# Shaping a minibinder against a DUF493 protein

An isoleucine, the very last residue of the target chain, lies on a strand within the binding site, among alanines, aromatic rings and lysines. The target is a DUF493 domain-containing protein from an unclassified member of Candidatus Margulisiibacteriota.

Target sequence: MNNEWINLKPNNMDIFIDSKVQYPVTFELKVIIEAIKPEQENLGLLVEIFDGLRVSYSKVSTNASKTGKYVSFSVKVTIVSKEIFDRLYEEIGKIPHVKAAI

Starting minibinder, 69 residues: SSSFKIAMLEFLEELIEFLKENGYSDLLIFIVVYFFIFVAQKGDDDNDDYDDDLLEHIYETIIEELRKQ

Computed backbone of the complex, before any changes:
Amino acid sequence: MNNEWINLKPNNMDIFIDSKVQYPVTFELKVIIEAIKPEQENLGLLVEIFDGLRVSYSKVSTNASKTGKYVSFSVKVTIVSKEIFDRLYEEIGKIPHVKAAI
Amino acid sequence: SSSFKIAMLEFLEELIEFLKENGYSDLLIFIVVYFFIFVAQKGDDDNDDYDDDLLEHIYETIIEELRKQ
Repeated sequence: MNNEWINLKPNNMDIFIDSKVQYPVTFELKVIIEAIKPEQENLGLLVEIFDGLRVSYSKVSTNASKTGKYVSFSVKVTIVSKEIFDRLYEEIGKIPHVKAAI
Repeated sequence: SSSFKIAMLEFLEELIEFLKENGYSDLLIFIVVYFFIFVAQKGDDDNDDYDDDLLEHIYETIIEELRKQ
């Protein structure tokens, strides 16, 4: 009874998604961060991650939430492998006050 | 907590089917799924971070990206 739904969780979605993505891939990455630190500091953290992983990036823009409590950073990125894709999202998750990466 | 996870998985499956039926690319579907998992992992630590402003901003951000397809 306990954890039976976990054992029945289909792994097919992960396998399906991985097999469908052809690298290199270019898309507009969106990172939503709580507006506690200056916008330029949060952007610097993102750029530091891109540089460390050798992720090509351009076309940086920002949008504030309705109340201004959150800011989304939109960055056009090119990712050359699944390993880099996974590491990119892992490193973004370490940014203080990050809420989402789309 | 287990009912929350079941509800999120059911919503995610419906969202994936909707995206596939409307011809959205596999890359966009992958990004949405990865985001959903990312949000679910954050929610386990502290659920005070899911105010209405954040959820609306996330929703609008996803919808804007879908409209570009």

All structures and binding effects described here were computed, not measured. The binder began with its second helix against a largely hydrophobic target surface and its third across the target's strands. Swaps always refer to the binder, and each variant was built on, and compared with, the best design so far.

## Variant 1: L27T + V39I

With L27T + V39I in place, the binder was predicted to roughly match the starting design. In helix 2, the smaller threonine kept leucine's contact with target V25 but lost target F27, while position 39 gave up only a glancing contact with target K99. Neither swap was kept.

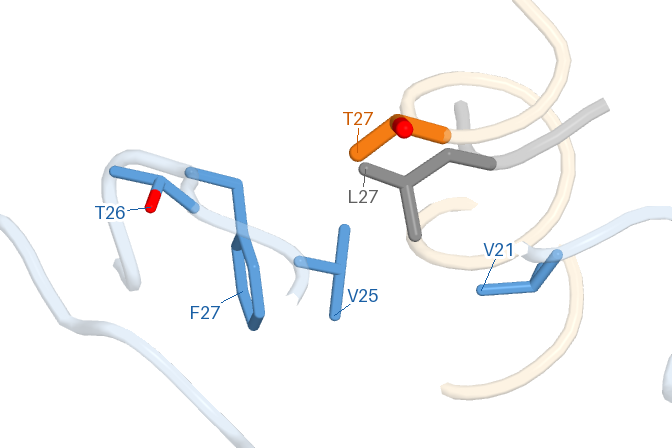
L27T near target V25 and F27, with the old side chain gray, the new one orange and target residues blue. Here and below, any dashes link polar atoms that lie close in one sampled model; only those that persist from model to model count as bonds in the text.

## Variant 2: K20Y + I31K

K20Y + I31K raised predicted affinity greatly. In helix 1, tyrosine lay against target F16, as lysine had. In helix 2, K31 kept isoleucine's contact with target F27, lost target I102 and hydrogen-bonded to the backbone of target E28. Lysine may suit this spot because its hydrocarbon stem can pack while its tip reaches a polar partner, although neither swap was tested alone. Both were carried forward.

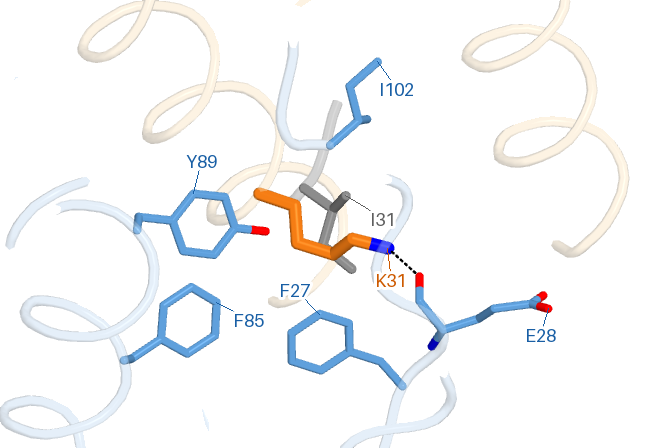
I31K among target F27, E28 and I102.

## Variant 3: L9N + I37T

The outcome of L9N + I37T was a loss of predicted binding. Position 9 had no lasting target contact before or after, and position 37 merely stopped brushing target M13. These small changes explain little, though two polar replacements may have weakened the binder's own helical packing. Both were dropped.

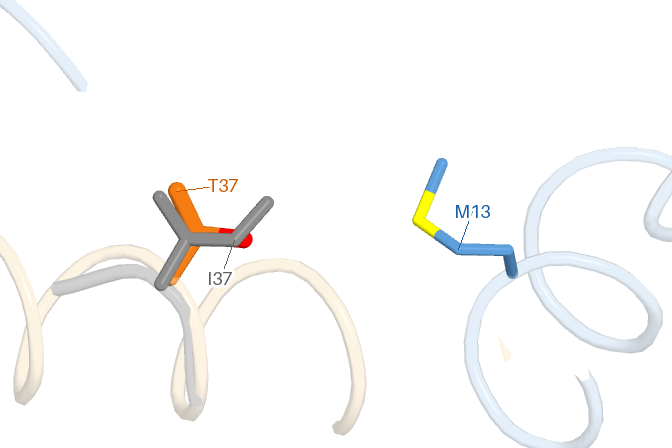
I37T beside target M13.

## Variant 4: D51T + T61N

Carrying D51T + T61N, the modelled complex appeared about as stable as the best design so far. In the loop, T51 gave up aspartate's salt bridge to target K69 and hydrogen bond to target Y70. In helix 3, N61 retained target K30 but lost target I102. These contacts seemed dispensable here, but the swaps were not adopted.

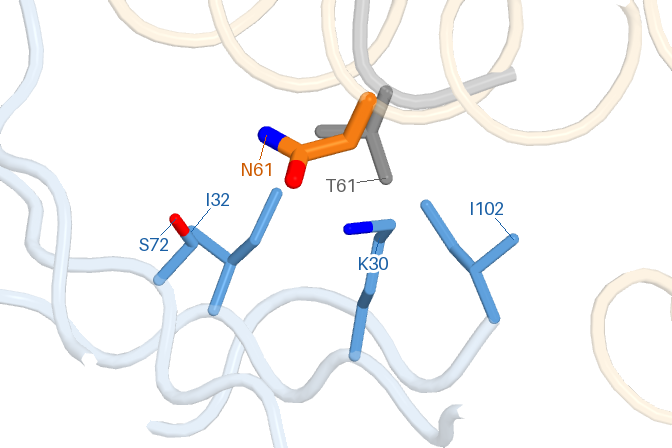
T61N near target K30, I32 and I102.

## Variant 5: F35H + I58L

With F35H + I58L, the binder was expected to bind far worse. Histidine kept phenylalanine's contacts with target A100 and I102 and added a hydrogen bond to the backbone of target A101. Position 58, in helix 3, moved from target A100 to I32 and I102. The new bond may not have repaid the cost of placing a polar ring on a hydrophobic patch. The pair was discarded.

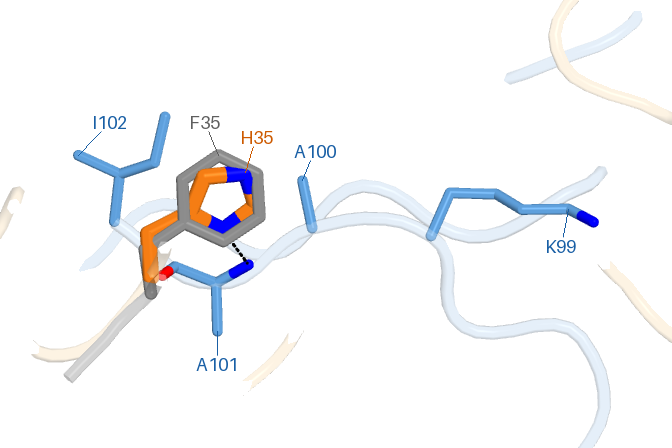
F35H against target A100, A101 and I102.

## Variant 6: E10L + F35Y

Bearing E10L + F35Y, the binder was predicted to bind much less strongly. Position 10 stayed clear of the target, and Y35 still rested on target A100 and I102. The contacts do not explain the drop, but tyrosine's hydroxyl, like histidine's nitrogens, may have been unwelcome there. Neither swap was retained.

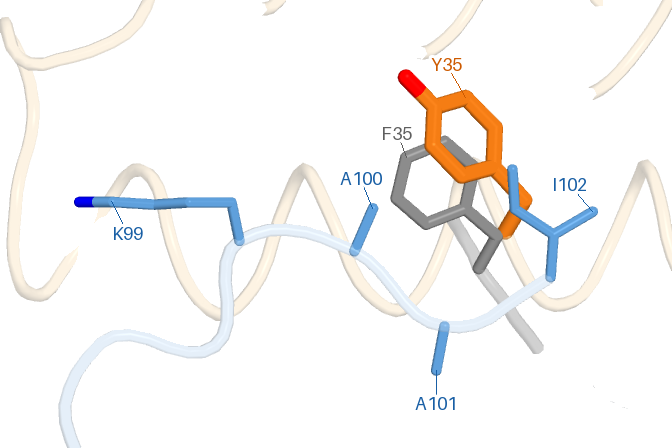
F35Y against target A100 and I102.

## Variant 7: F36L + Y50F

With F36L + Y50F in place, the binder appeared to match the best design so far in predicted binding. Leucine lost phenylalanine's packing against target K9 and M13, and loop position 50 lost its light touch on target K99. These contacts apparently mattered little at this stage, and the design stayed as it was.

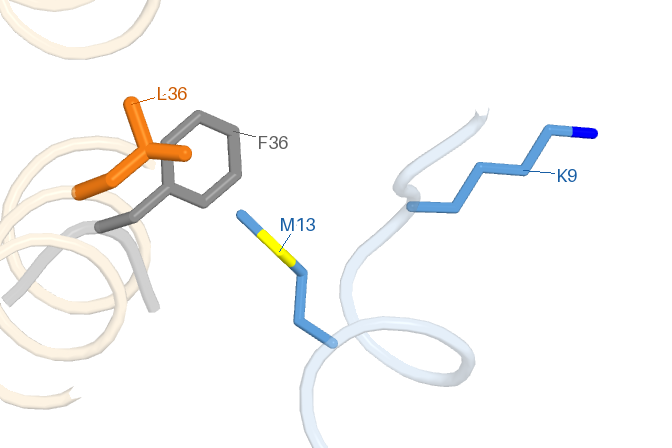
F36L near target K9 and M13.

## Variant 8: Y20K + F30E + Y34A

Y20K + F30E + Y34A lowered predicted affinity. Position 20 let go of target F16. Binder F30 and Y34 had both packed against target F85, with Y34 also reaching target D86 and Y89. Without those rings, which had probably anchored it, the binder shifted: E30 met target P10, N11, I17 and S19, and A34 met target L8 and M13. All three swaps were dropped.

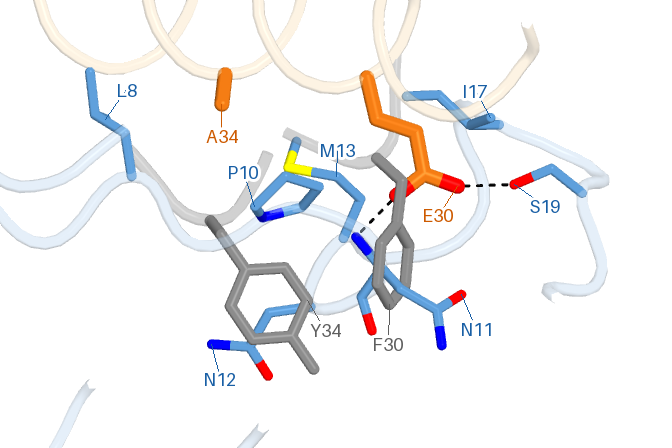
F30E + Y34A near target L8, P10, N11, M13, I17 and S19.

## Variant 9: D53W + T61W

The predicted outcome of D53W + T61W was a large loss. Binder D53, in helix 3, had hydrogen-bonded to target S65 and T67 and to the backbone of their loop. Tryptophan offered only packing against target S65 and Y70, plausibly a poor exchange. W61 kept threonine's neighbours, target K30 and I102, but added considerable bulk. Both were discarded.

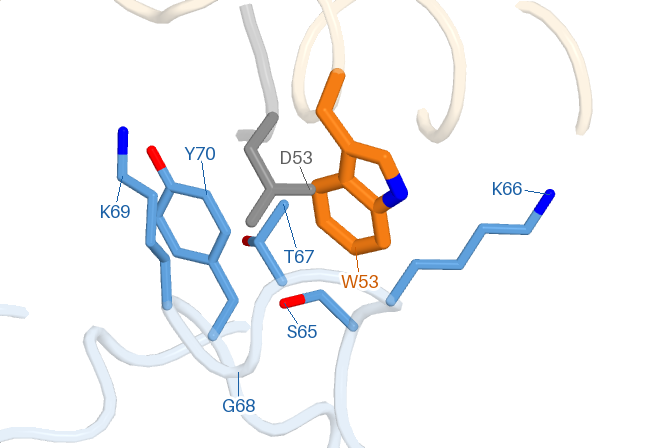
D53W beside target S65, K66, T67 and Y70.

## Variant 10: V33K + F35L + F38I

Carrying V33K + F35L + F38I, the modelled complex appeared more stable than the best design so far. Position 33 kept target M13 and traded target F16 for I15. L35 preserved the packing on target A100 and I102, while I38 kept target G93 and A101 but released V98, K99 and A100.

Binder K42 and Y50 gained hydrogen bonds to the backbone of target I95 and K99, respectively. Smaller hydrophobic side chains may have let helix 2 settle better, but the credit belongs to the set, which was carried forward.

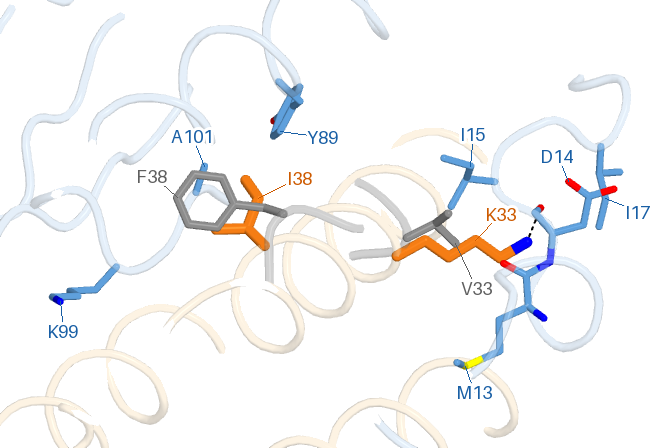
F38I and V33K near target M13, I15, K99 and A101.

## Variant 11: I38L + E65Q

With I38L + E65Q, the binder was expected to bind worse. Leucine touched target A100 instead of G93 and A101, suggesting that branching mattered as well as size. In helix 3, neutral Q65 lost glutamate's salt bridge to target K30 and only grazed target I102. Either change could have been responsible, and neither was kept.

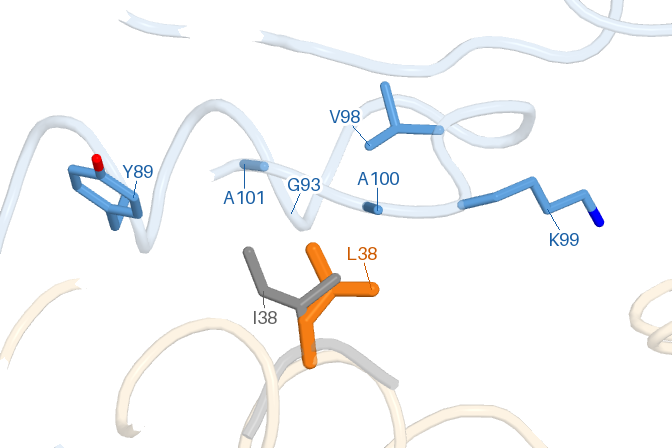
I38L near target G93, A100 and A101.

## Variant 12: D51E + E65T

Bearing D51E + E65T, the binder was predicted to bind more strongly. The longer E51 preserved the salt bridge to target K69 and the hydrogen bond to target Y70, perhaps with an easier reach. T65 lost the bridge to target K30 but, unlike glutamine, stayed packed against target I102. That bridge was evidently not essential. Both swaps were carried forward.

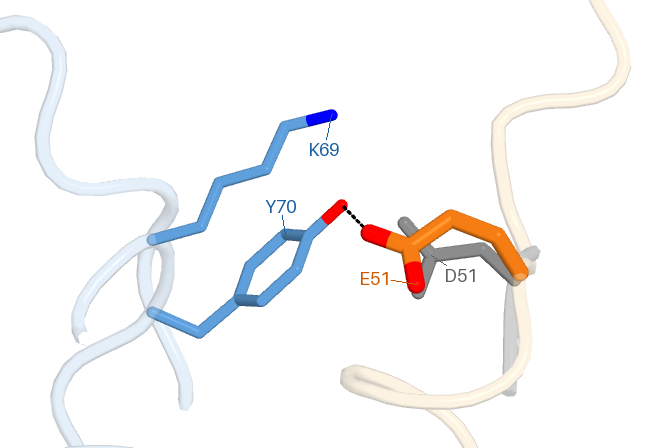
D51E beside target K69 and Y70.

## Variant 13: I6L + E10K + Y34A

With I6L + E10K + Y34A in place, the binder fell far below the best design so far in predicted binding. Positions 6 and 10 made no sustained target contact in either form. Y34 had covered target I15, F85, D86 and Y89 and hydrogen-bonded to D86, whereas alanine reached only Y89. The missing tyrosine was the likeliest cause, and the variant was dropped.

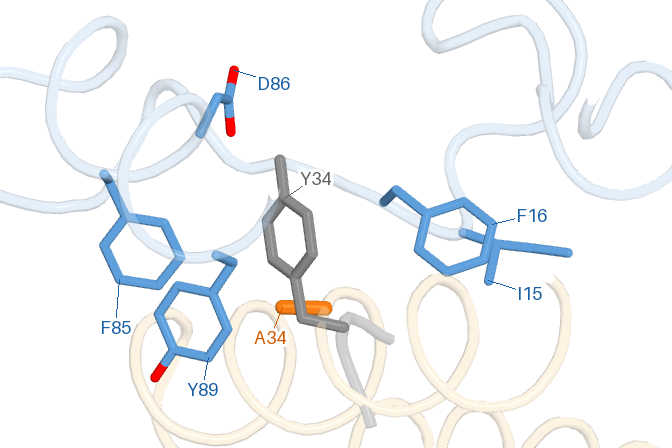
Y34A among target I15, F85, D86 and Y89.

## Variant 14: L27Y + Y34I

L27Y + Y34I lowered predicted affinity sharply. The binder could no longer be placed reliably, so its new contacts are unknown. Tyrosine may have crowded leucine's place against target V25, F27 and F85, while isoleucine lacked both the ring and the hydroxyl of Y34. Neither swap was retained.

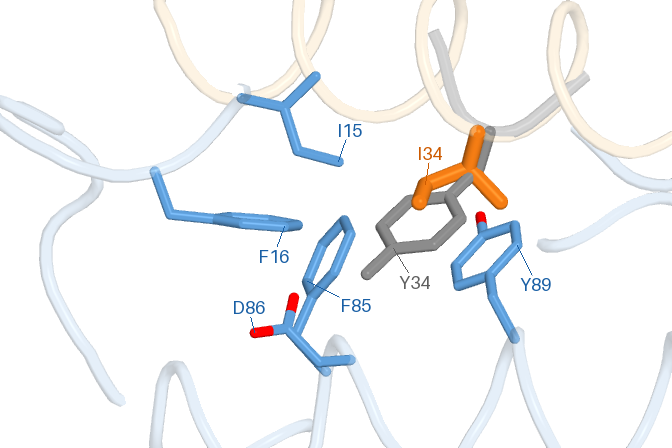
Y34I, laid onto the earlier design's pose, near target I15, F85, D86 and Y89.

## Variant 15: D26N + D53E

The outcome of D26N + D53E was weaker predicted binding. In helix 2, N26 lost aspartate's hydrogen bond to the backbone of target K20, though it packed on target K20 and I17. E53 kept the charge but lost the hydrogen bonds to the target loop, merely touching S65. That loop probably needed aspartate's shorter reach. The pair was discarded.

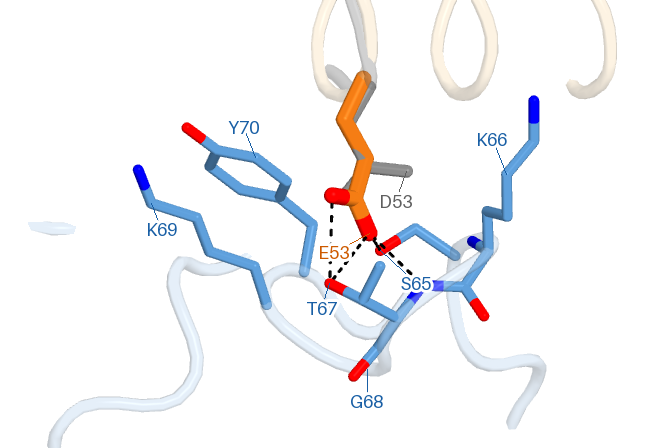
D53E beside target S65, K66 and T67.

## Variant 16: F36M + K42R

Carrying F36M + K42R, the modelled complex appeared less stable than the best design so far. Position 36 moved from target M13 to W5. At position 42 in helix 2, lysine had hydrogen-bonded to the backbone of target G93, I95 and V98; arginine lost I95 and leaned on target K99. Lysine's compact tip may fit this cluster of carbonyls better. Both swaps were dropped.

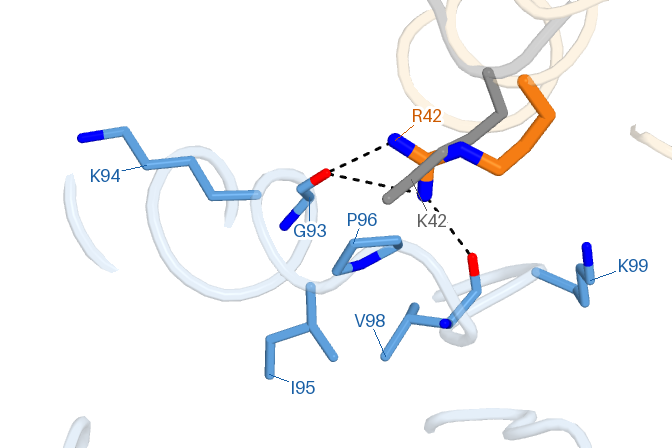
K42R near target G93, I95, V98 and K99.

## Variant 17: D48Y + T61N

With D48Y + T61N, the binder was expected to bind worse. Loop position 48 held no target contact either way. N61 kept threonine's packing on target K30 and I32 and added a hydrogen bond to K30. Elsewhere, binder Y50 lost target K99 and binder E56 lost target K66. Since T61N was tolerated in variant 4, an indirect effect of D48Y is possible. Neither was kept.

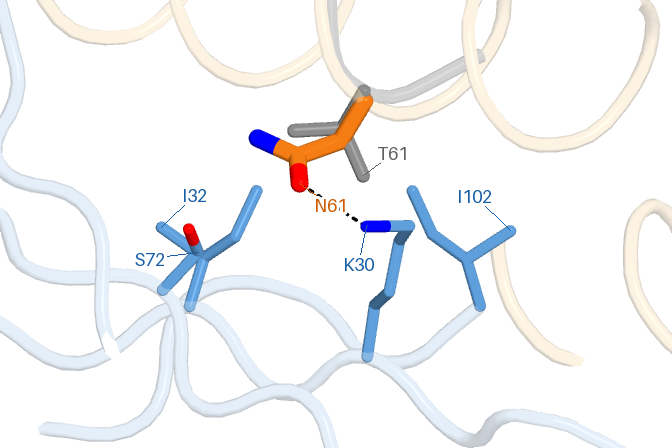
T61N beside target K30 and I32.

## Variant 18: L35A + E56R

Bearing L35A + E56R, the binder was predicted to bind less strongly. Leucine had covered target A100, A101 and I102, which alanine seemed too small to do. In helix 3, arginine broke glutamate's salt bridge with target K66 and made no lasting contact instead. Both swaps were discarded.

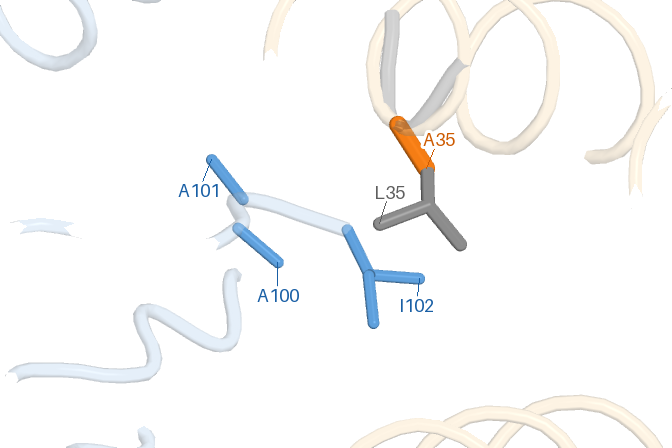
L35A near target A100, A101 and I102.

## What the predictions favor

The best design overall was variant 12, carrying K20Y + I31K + V33K + F35L + F38I + D51E + E65T. Its interface was modelled with confidence, and it was predicted to bind far better than the start.

Final sequence: SSSFKIAMLEFLEELIEFLYENGYSDLLIFKVKYLFIIVAQKGDDDNDDYEDDLLEHIYETIIETLRKQ

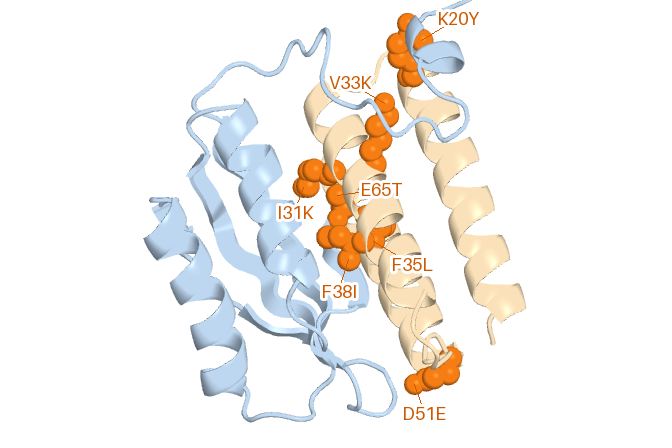
The final complex, with the target pale blue, the binder pale orange and the side chains that differ from the start as orange spheres.

Because swaps came in groups, preferences at single positions remain inferences. On helix 2, the predictions favor aromatic binder residues F30 and Y34 against target I15 and F85, with the tyrosine hydroxyl reaching target D86. They favor a medium hydrophobic side chain at binder position 35, over target A100 to I102, and isoleucine at 38, against target G93.

Around this core, they favor polar groups that reach the target's backbone: binder D26 to target K20, K31 to target E28, K42 to target G93, I95 and V98, and D53 to the target loop from S65 to T67. Acidic binder residues E51 and E56 complement target K69 and K66, although the bridge from position 51 appeared dispensable.

The predictions argue against removing the tyrosine at binder position 34, placing a polar ring or alanine at 35, enlarging D53, exchanging K42 for arginine, or reversing the charge at 56.